Engineer: The target is a MarR family transcriptional regulator from Pseudonocardiaceae, possibly a single domain of it, and the binder is a nanobody.

Target sequence: MKPIGFWFAHLHQALESSLDHLLAAESLTRRHWQVLNTGASPEEALKPFGDLRETIADLRLRGWMDEDGLTEAGRAAHLRLKTKVGEFRSRVTDGISDEEYRATVGVLERMAANLARE

Starting nanobody: EVQLVESGGRLVRTGGSLRLSCAASGRGFKINIAGWFRQAPGKEREVVAFIQMDTGITWHADFVKGRFTISRDNAKNTVYLQMNSLKPEDTAVYYCAAVFIDSDSGKLKFYWGQGTQVTVSS

Modelled complex:
């Protein structure tokens, strides 16, 4: 039986790899995903991250972004991507009951609270 | 449990119009995103359109742009697909699908309907 810390690291890495793979099928990165999720003004929300210029330029080239933020095409593309991510996330919990899921989240929250104390 | 029920599929002539409905029922949920997929015989299932239920933002596949329109009625938990200028290549089983969060567990769920047959004759 592997310890819980192994499962934390393993699951985290597997989830990130799956998201990267899903995005890479459309030549997108997690930077693109982050910009799309910020909504109307990514320059303001993500301004401290100096390497976003290439990401924003690519989104503009695709017609998904302009001076005002996401275009109608960009909002539509974001909706399509959210749907694909949602389908993927649903499969992560296949065969896990609602009760098991709630109990697991509750345990994780309590563990985090214990670590946050002094 | 969430149940998705499609209706409205039937035989229509080329150039005709048809409206599909997908009603969602059940307790303790809020649909985030809903959409339509289709599968023709011998082909893979393909996405037709999506709608974000709270904002009304839509996406339509290029092969249906200008002909099909997705819409919603949040009061009825219902999603529609208006299909105009139908062609024989639109013949397929049309499936409703939805992404929602179960309010009791917080678990994200994705469900398919059972499908409704659309047949477009020459």
């Amino acid at each position: 039986m592997k310890p819980i810390g192994f499962w934390f690291a393993h699951l985290h890495q597997a989830l990130e790899s799956s998201l990267d793979h899903l995005l890479a099928a459309e030549s997108l990165t997690r930077r693109h995903w982050q910009v799309l999720n910020t909504g109307a003004s990514p320059e303001e929300a993500l301004k401290p991250f100096g390497d976003l210029r290439e990401t924003i330029a690519d989104l503009r080239l695709r017609g998904w972004m302009d001076e005002d933020g996401l275009t109608e095409a960009g909002r539509a593309a974001h909706l399509r991507l959210k749907t694909k991510v949602g389908e993927f996330r649903s499969r992560v919990t296949d065969g896990i009951s609602d009760e098991e899921y709630r109990a697991t989240v509750g345990v994780l929250e309590r563990m985090a609270a214990n670590l946050a104390r002094e | 449990e969430v149940q998705l029920v499609e209706s409205g599929g039937r035989l229509v002539r080329t150039g005709g119009s048809l409206r599909l409905s997908c009603a969602a029922s059940g307790r303790g949920f809020k649909i985030n995103i809903a959409g339509w997929f289709r599968q023709a015989p011998g082909k893979e299932r393909e996405v037709v359109a999506f709608i974000q239920m709270d904002t009304g933002i839509t996406w339509h596949a290029d092969f249906v742009k200008g002909r099909f329109t997705i819409s919603r009625d949040n009061a009825k938990n219902t999603v529609y697909l208006q299909m105009n200028s139908l062609k024989p290549e639109d013949t397929a089983v049309y499936y409703c699908a939805a992404v929602f969060i179960d309010s009791d567990s917080g678990k994200l769920k994705f469900y398919w309907g059972q499908g409704t047959q659309v047949t477009v004759s020459s």

Where do they meet?

Analyst: At a mostly helical site running from target Arg75 to Val105, with Ile96 and Ser97 in a loop. Numbering is sequential along each chain and follows no antibody scheme. All structures and binding changes here are computed, not measured, and reflect how a structure prediction model rates each variant's interface.

Engineer: With the start as the running best, what does glutamate in place of Lys107 do in the binder's CDR3?

Analyst: Predicted binding is greatly reduced. Lys107 lies against target Thr93 and Tyr101, hydrogen-bonds to the Ile96 backbone and forms a salt bridge with Asp98. The mutant cannot be placed reliably on the target, plausibly because glutamate turns attraction to Asp98 into repulsion.

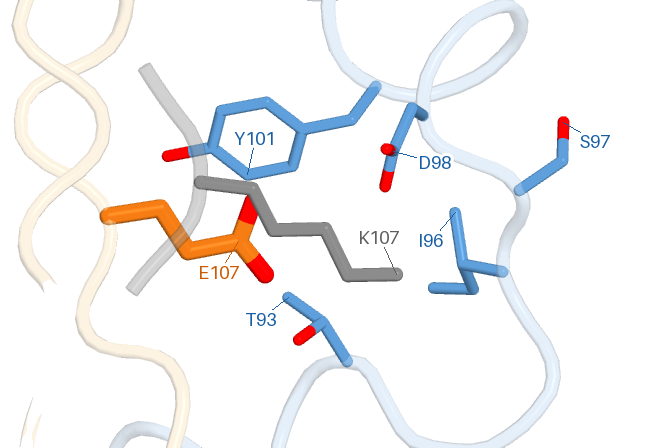
Glutamate in place of Lys107, overlaid on the earlier pose near target Thr93, Asp98 and Tyr101, with the old side chain gray, the new one orange and target residues blue. These views use one predicted model apiece and draw its polar contacts as dashes; the description keeps to bonds found in a majority of the models.

Engineer: And glutamate in place of Trp59 in CDR2, with valine in place of Gly106 in CDR3?

Analyst: That is a far poorer predicted binder. Trp59 rests on target Ala76 and Arg80, while Gly106 only grazes Tyr101. No dependable pose emerges, so lost ring packing cannot be separated from lost glycine flexibility as the cause.

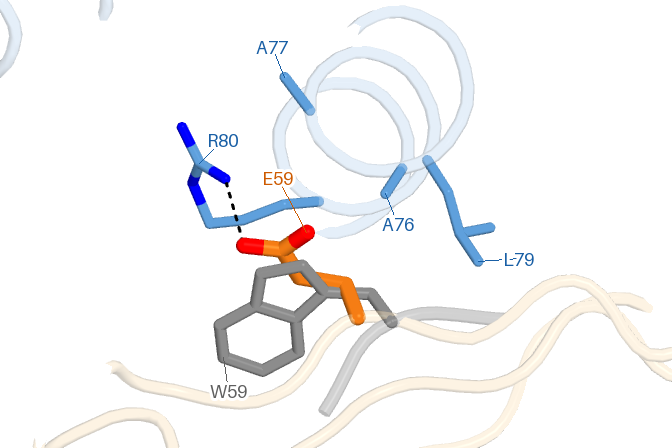
Glutamate in place of Trp59, with target Ala76, Leu79 and Arg80.

Engineer: What about tryptophan in place of Ser105 in CDR3?

Analyst: Predicted binding is sharply reduced. The small serine sits against target Asp98. A bulky ring may be hard to fit there, though the mutant's position is too uncertain to show it.

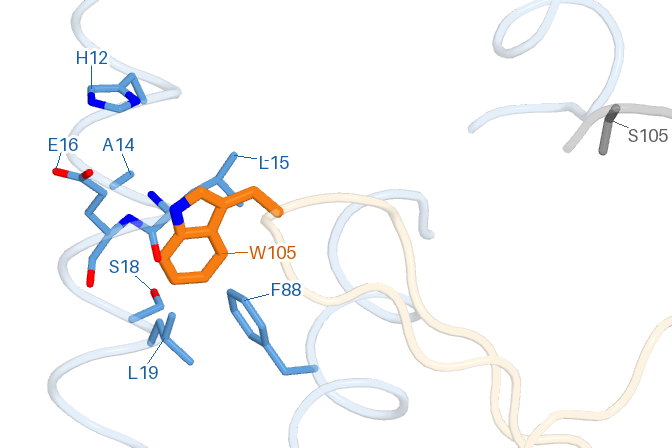
Tryptophan in place of Ser105, overlaid on the earlier pose, with target His12, Leu15, Leu19 and Phe88.

Engineer: Asparagine in place of Asp102, in the same loop?

Analyst: Predicted binding is essentially unchanged, so the substitution is not kept. Asp102 lies near the like charge of target Asp98, whereas neutral asparagine hydrogen-bonds to it. Meanwhile, binder Leu108 shifts from target Gly86 and Ser90 to Arg89. The friendlier local chemistry brings no clear net gain.

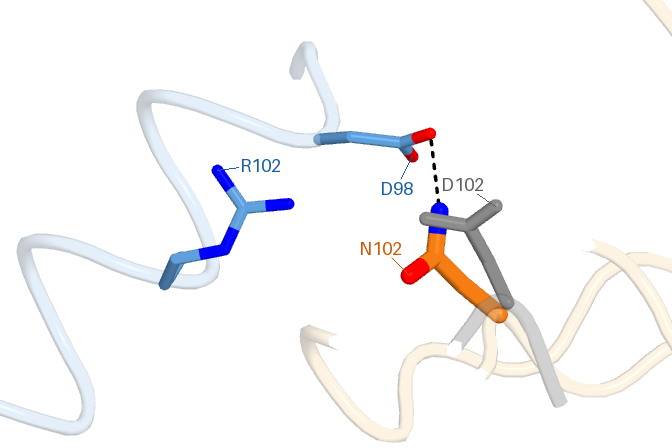
Asparagine in place of Asp102, with target Asp98 and Arg102.

Engineer: How about arginine in place of Ile33 in CDR1, plus serine in place of Lys109 in CDR3?

Analyst: This mutant is a much poorer predicted binder. Ile33 nestles against target Leu79, Lys82 and Thr83, and Lys109 pairs with Asp98. Positive charge near Lys82 or the missing salt bridge could be responsible, but there is no trustworthy pose to inspect.

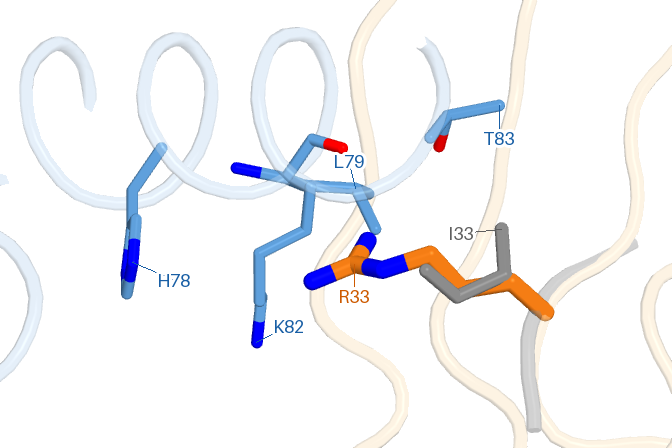
Arginine in place of Ile33, overlaid on the earlier pose near target Leu79, Lys82 and Thr83.

Engineer: Alanine in place of Phe50 in CDR2, with threonine in place of Phe110 in CDR3?

Analyst: Together they greatly reduce predicted binding. Phe50 covers target Leu79 and Thr83. Phe110 leans on Glu87 and has a backbone hydrogen bond with Ser90. The mutant finds no convincing position, perhaps because smaller side chains leave gaps, though either substitution could dominate.

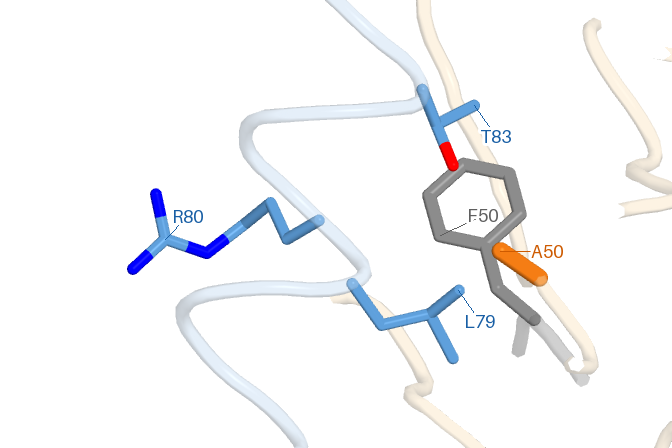
Alanine in place of Phe50, with target Leu79, Arg80 and Thr83.

Engineer: What happens with leucine in place of Lys109?

Analyst: Predicted binding is reduced by a wide margin. Leucine cannot form the salt bridge with target Asp98, and the pose becomes unreliable. Since nothing else changes, this suggests that the lysine's charge matters.

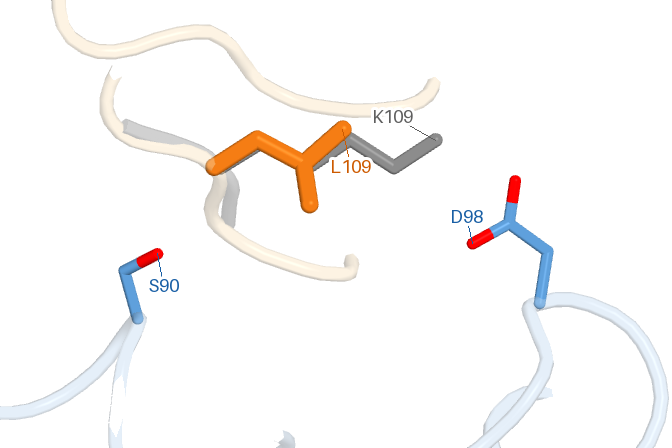
Leucine in place of Lys109, with target Ser90 and Asp98.

Engineer: And threonine in place of Ser105 alongside glutamate in place of Lys107?

Analyst: The result is a far poorer predicted binder. Both original residues touch target Asp98, and the new contacts cannot be assigned. The charge reversal is damaging enough alone, so this says little about threonine.

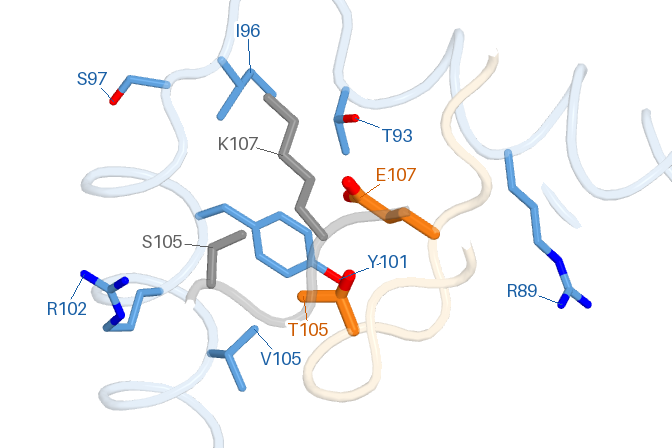
Threonine in place of Ser105 and glutamate in place of Lys107, overlaid on the earlier pose near target Thr93, Tyr101 and Arg102.

Engineer: Arginine in place of Ile33, now with asparagine in place of Gln52 in CDR2?

Analyst: Predicted binding is heavily reduced. Ile33 touches target Lys82, and Gln52 hydrogen-bonds to it. Arginine might repel that lysine and the shorter asparagine might fall short of it, but the uncertain pose leaves both ideas open.

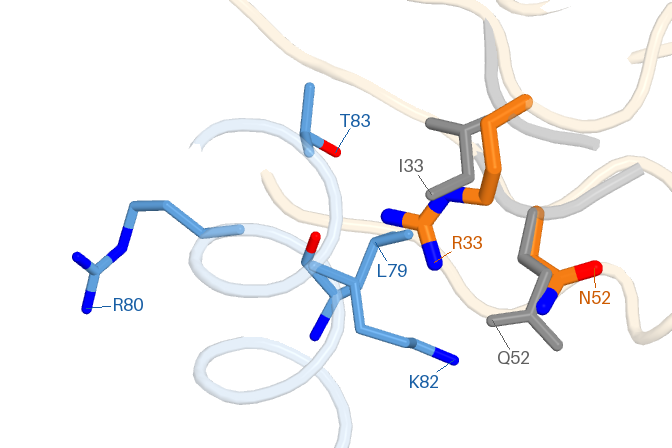
Arginine in place of Ile33 and asparagine in place of Gln52, overlaid on the earlier pose near target Leu79, Lys82 and Thr83.

Engineer: What about threonine in place of both Ser105 and Phe110?

Analyst: It is a much poorer predicted binder. The originals contact target Asp98 and Glu87 respectively, while the mutant has no settled placement. Both mutants lacking Phe110 fare badly, which hints that its ring matters without isolating it.

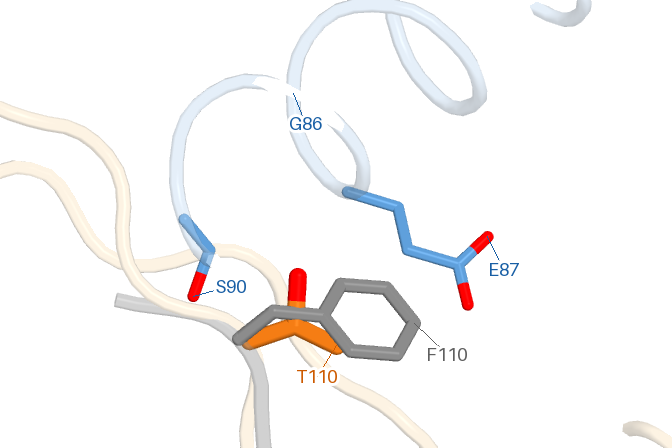
Threonine in place of Phe110, overlaid on the earlier pose near target Gly86, Glu87 and Ser90.

Engineer: Threonine in place of Ser105, with tryptophan in place of Leu108 in CDR3?

Analyst: Predicted binding is improved, and this mutant replaces the start as the running best. Position 105 moves from target Asp98 to Tyr101 and Arg102. Tryptophan keeps leucine's contact with Gly86 and trades Ser90 for Arg89. Elsewhere, binder Ile33 loses its packing against Thr83, as does Lys107 against Asp98. A broad ring may suit the open surface over a glycine, but the credit belongs to the pair.

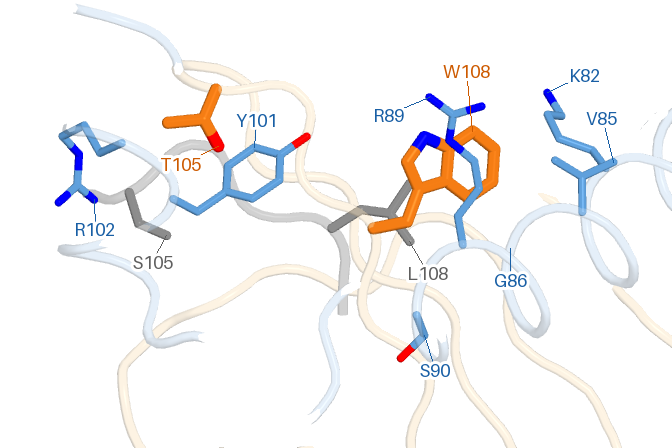
Threonine in place of Ser105 and tryptophan in place of Leu108, with target Gly86, Arg89, Tyr101 and Arg102.

Engineer: On that background, what does glutamate in place of Gln52 do?

Analyst: It gives a better predicted binder and is carried forward. The hydrogen bond to target Lys82 becomes a salt bridge. Glutamate has about the same reach as glutamine, so the complementary charge is the likely reason.

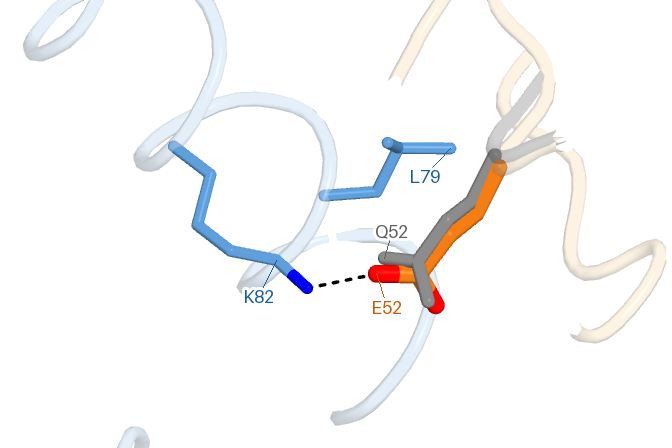
Glutamate in place of Gln52, with target Leu79 and Lys82.

Engineer: Methionine in place of Ile57 in CDR2, with tyrosine in place of Thr105?

Analyst: Against the running best, predicted binding is greatly reduced. Methionine still meets target Arg75, and tyrosine still meets Tyr101 and Arg102, so the contacts do not explain it. Poor tolerance of large rings at 105 would fit the tryptophan result there, but methionine could also be responsible.

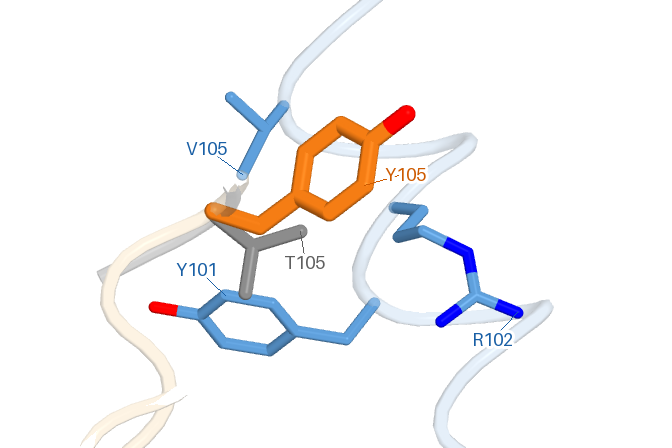
Tyrosine in place of Thr105, with target Tyr101, Arg102 and Val105.

Engineer: And serine in place of Phe50, with leucine in place of Lys109?

Analyst: That pair makes a far poorer predicted binder. It removes the ring over target Leu79 and Thr83 and the charge facing Asp98, leaving no credible pose. Leucine at 109 is already harmful alone in the starting design, so serine's share is unknown.

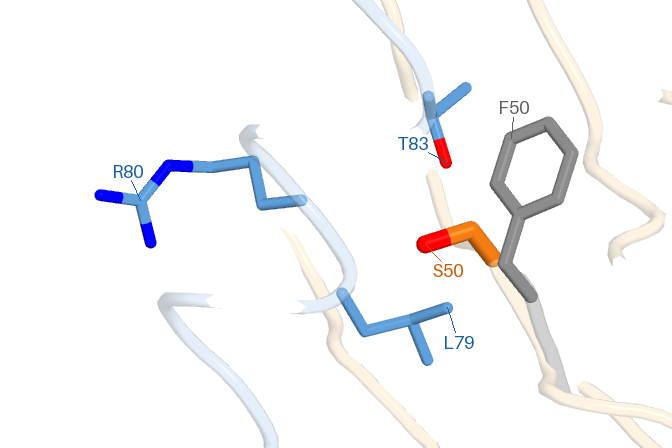
Serine in place of Phe50, with target Leu79, Arg80 and Thr83.

Engineer: How about aspartate in place of Trp59, with tyrosine in place of Trp108?

Analyst: Predicted binding is improved, and both join the running best. Aspartate keeps the contact with target Ala76 and replaces packing against Arg80 with a salt bridge. Tyrosine stays on Gly86 and Arg89, reaches Ser90 and adds a hydrogen bond to Arg89. Either polar pairing could drive the gain. An acid can evidently fit at 59, so the earlier glutamate mutant may suffer from its longer side chain, its accompanying valine or its different background.

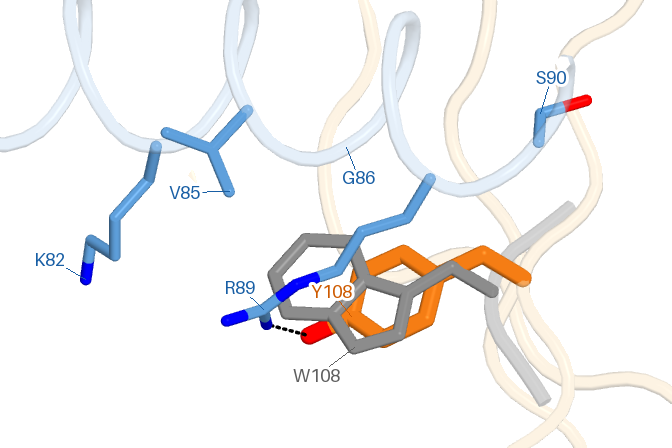
Tyrosine in place of Trp108, with target Gly86, Arg89 and Ser90.

Engineer: Valine in place of Ile33, with glutamine in place of Lys107?

Analyst: This is a poorer predicted binder than the running best. Ile33, which here touches target Thr83 again, gives way to a valine that keeps Leu79 but loses Lys82 and Thr83. Glutamine touches Tyr101 and hydrogen-bonds to Thr93, but lacks lysine's links to Asp98 and the Ile96 backbone. Binder Tyr108 also leaves Ser90. New contacts, from binder Phe50 to Arg80 and binder Val99 to Thr83 and Gly86, apparently do not compensate.

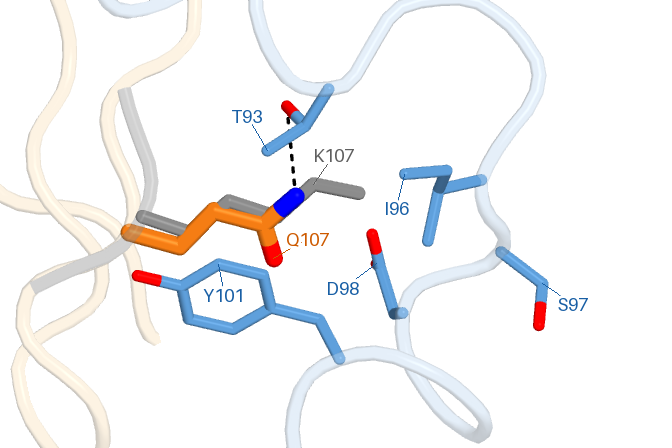
Glutamine in place of Lys107, with target Thr93, Ile96, Asp98 and Tyr101.

Engineer: Tyrosine in place of Phe29 in CDR1, with isoleucine in place of Lys107?

Analyst: Predicted binding is reduced, and neither is kept. Phe29 only brushes target Asp98, and tyrosine makes no lasting contact. Isoleucine lies against Asp98, Tyr101 and Arg102 but cannot supply lysine's salt bridge or hydrogen bond. Binder Thr105 also loses Tyr101, and Tyr108 its hydrogen bond to Arg89. The missing lysine seems the likelier cause, though it is not isolated.

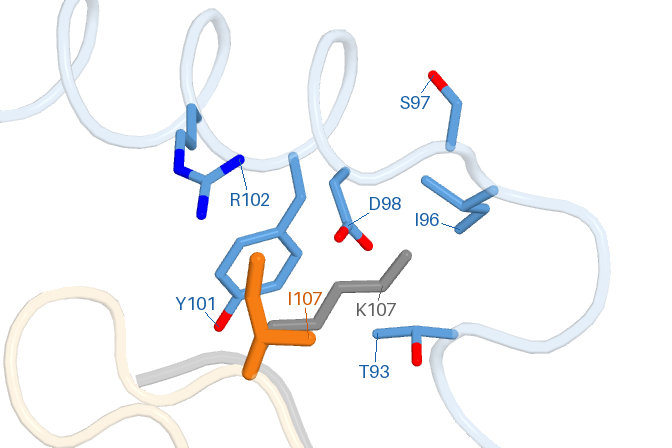
Isoleucine in place of Lys107, with target Asp98, Tyr101 and Arg102.

Engineer: Which design is best overall?

Analyst: The one with glutamate in place of Gln52, aspartate in place of Trp59, threonine in place of Ser105 and tyrosine in place of Leu108. It is a far better predicted binder than the start, with a confidently modelled interface.

Its sequence: EVQLVESGGRLVRTGGSLRLSCAASGRGFKINIAGWFRQAPGKEREVVAFIEMDTGITDHADFVKGRFTISRDNAKNTVYLQMNSLKPEDTAVYYCAAVFIDSDTGKYKFYWGQGTQVTVSS

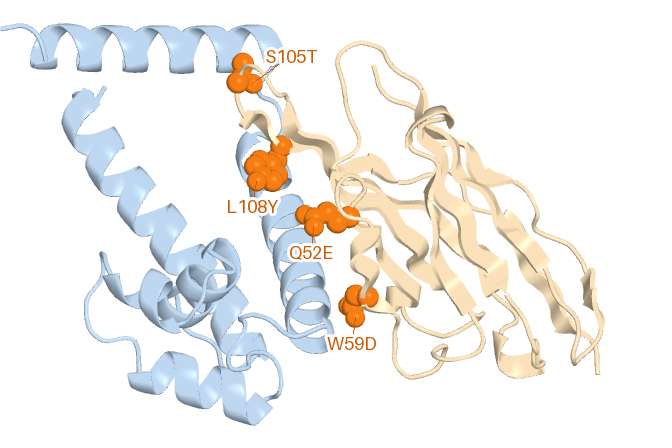
The whole final complex, with the target pale blue, the binder pale orange and the side chains that differ from the start as orange spheres.

Engineer: So what does this target want from a binder?

Analyst: The predictions favor charges matched to each part of the site. Binder Lys107 and Lys109 face target Asp98, and binder Glu52 faces Lys82, each supported by a single substitution. Evidence from paired substitutions supports binder Asp59 beside target Arg80, a hydrogen-bonding ring such as Tyr108 over Gly86 and Arg89, and a compact Thr105 against Tyr101 and Arg102.

The favored designs also retain hydrophobic packing, with binder Ile33 and Phe50 on target Leu79 and Thr83, Ile57 on Arg75 and Phe110 on Glu87, although none of these is varied alone. The predictions argue against neutralizing either lysine, reversing the charge at 107 or putting a large ring at 105, and more tentatively against arginine at 33 or small side chains at 50 and 110.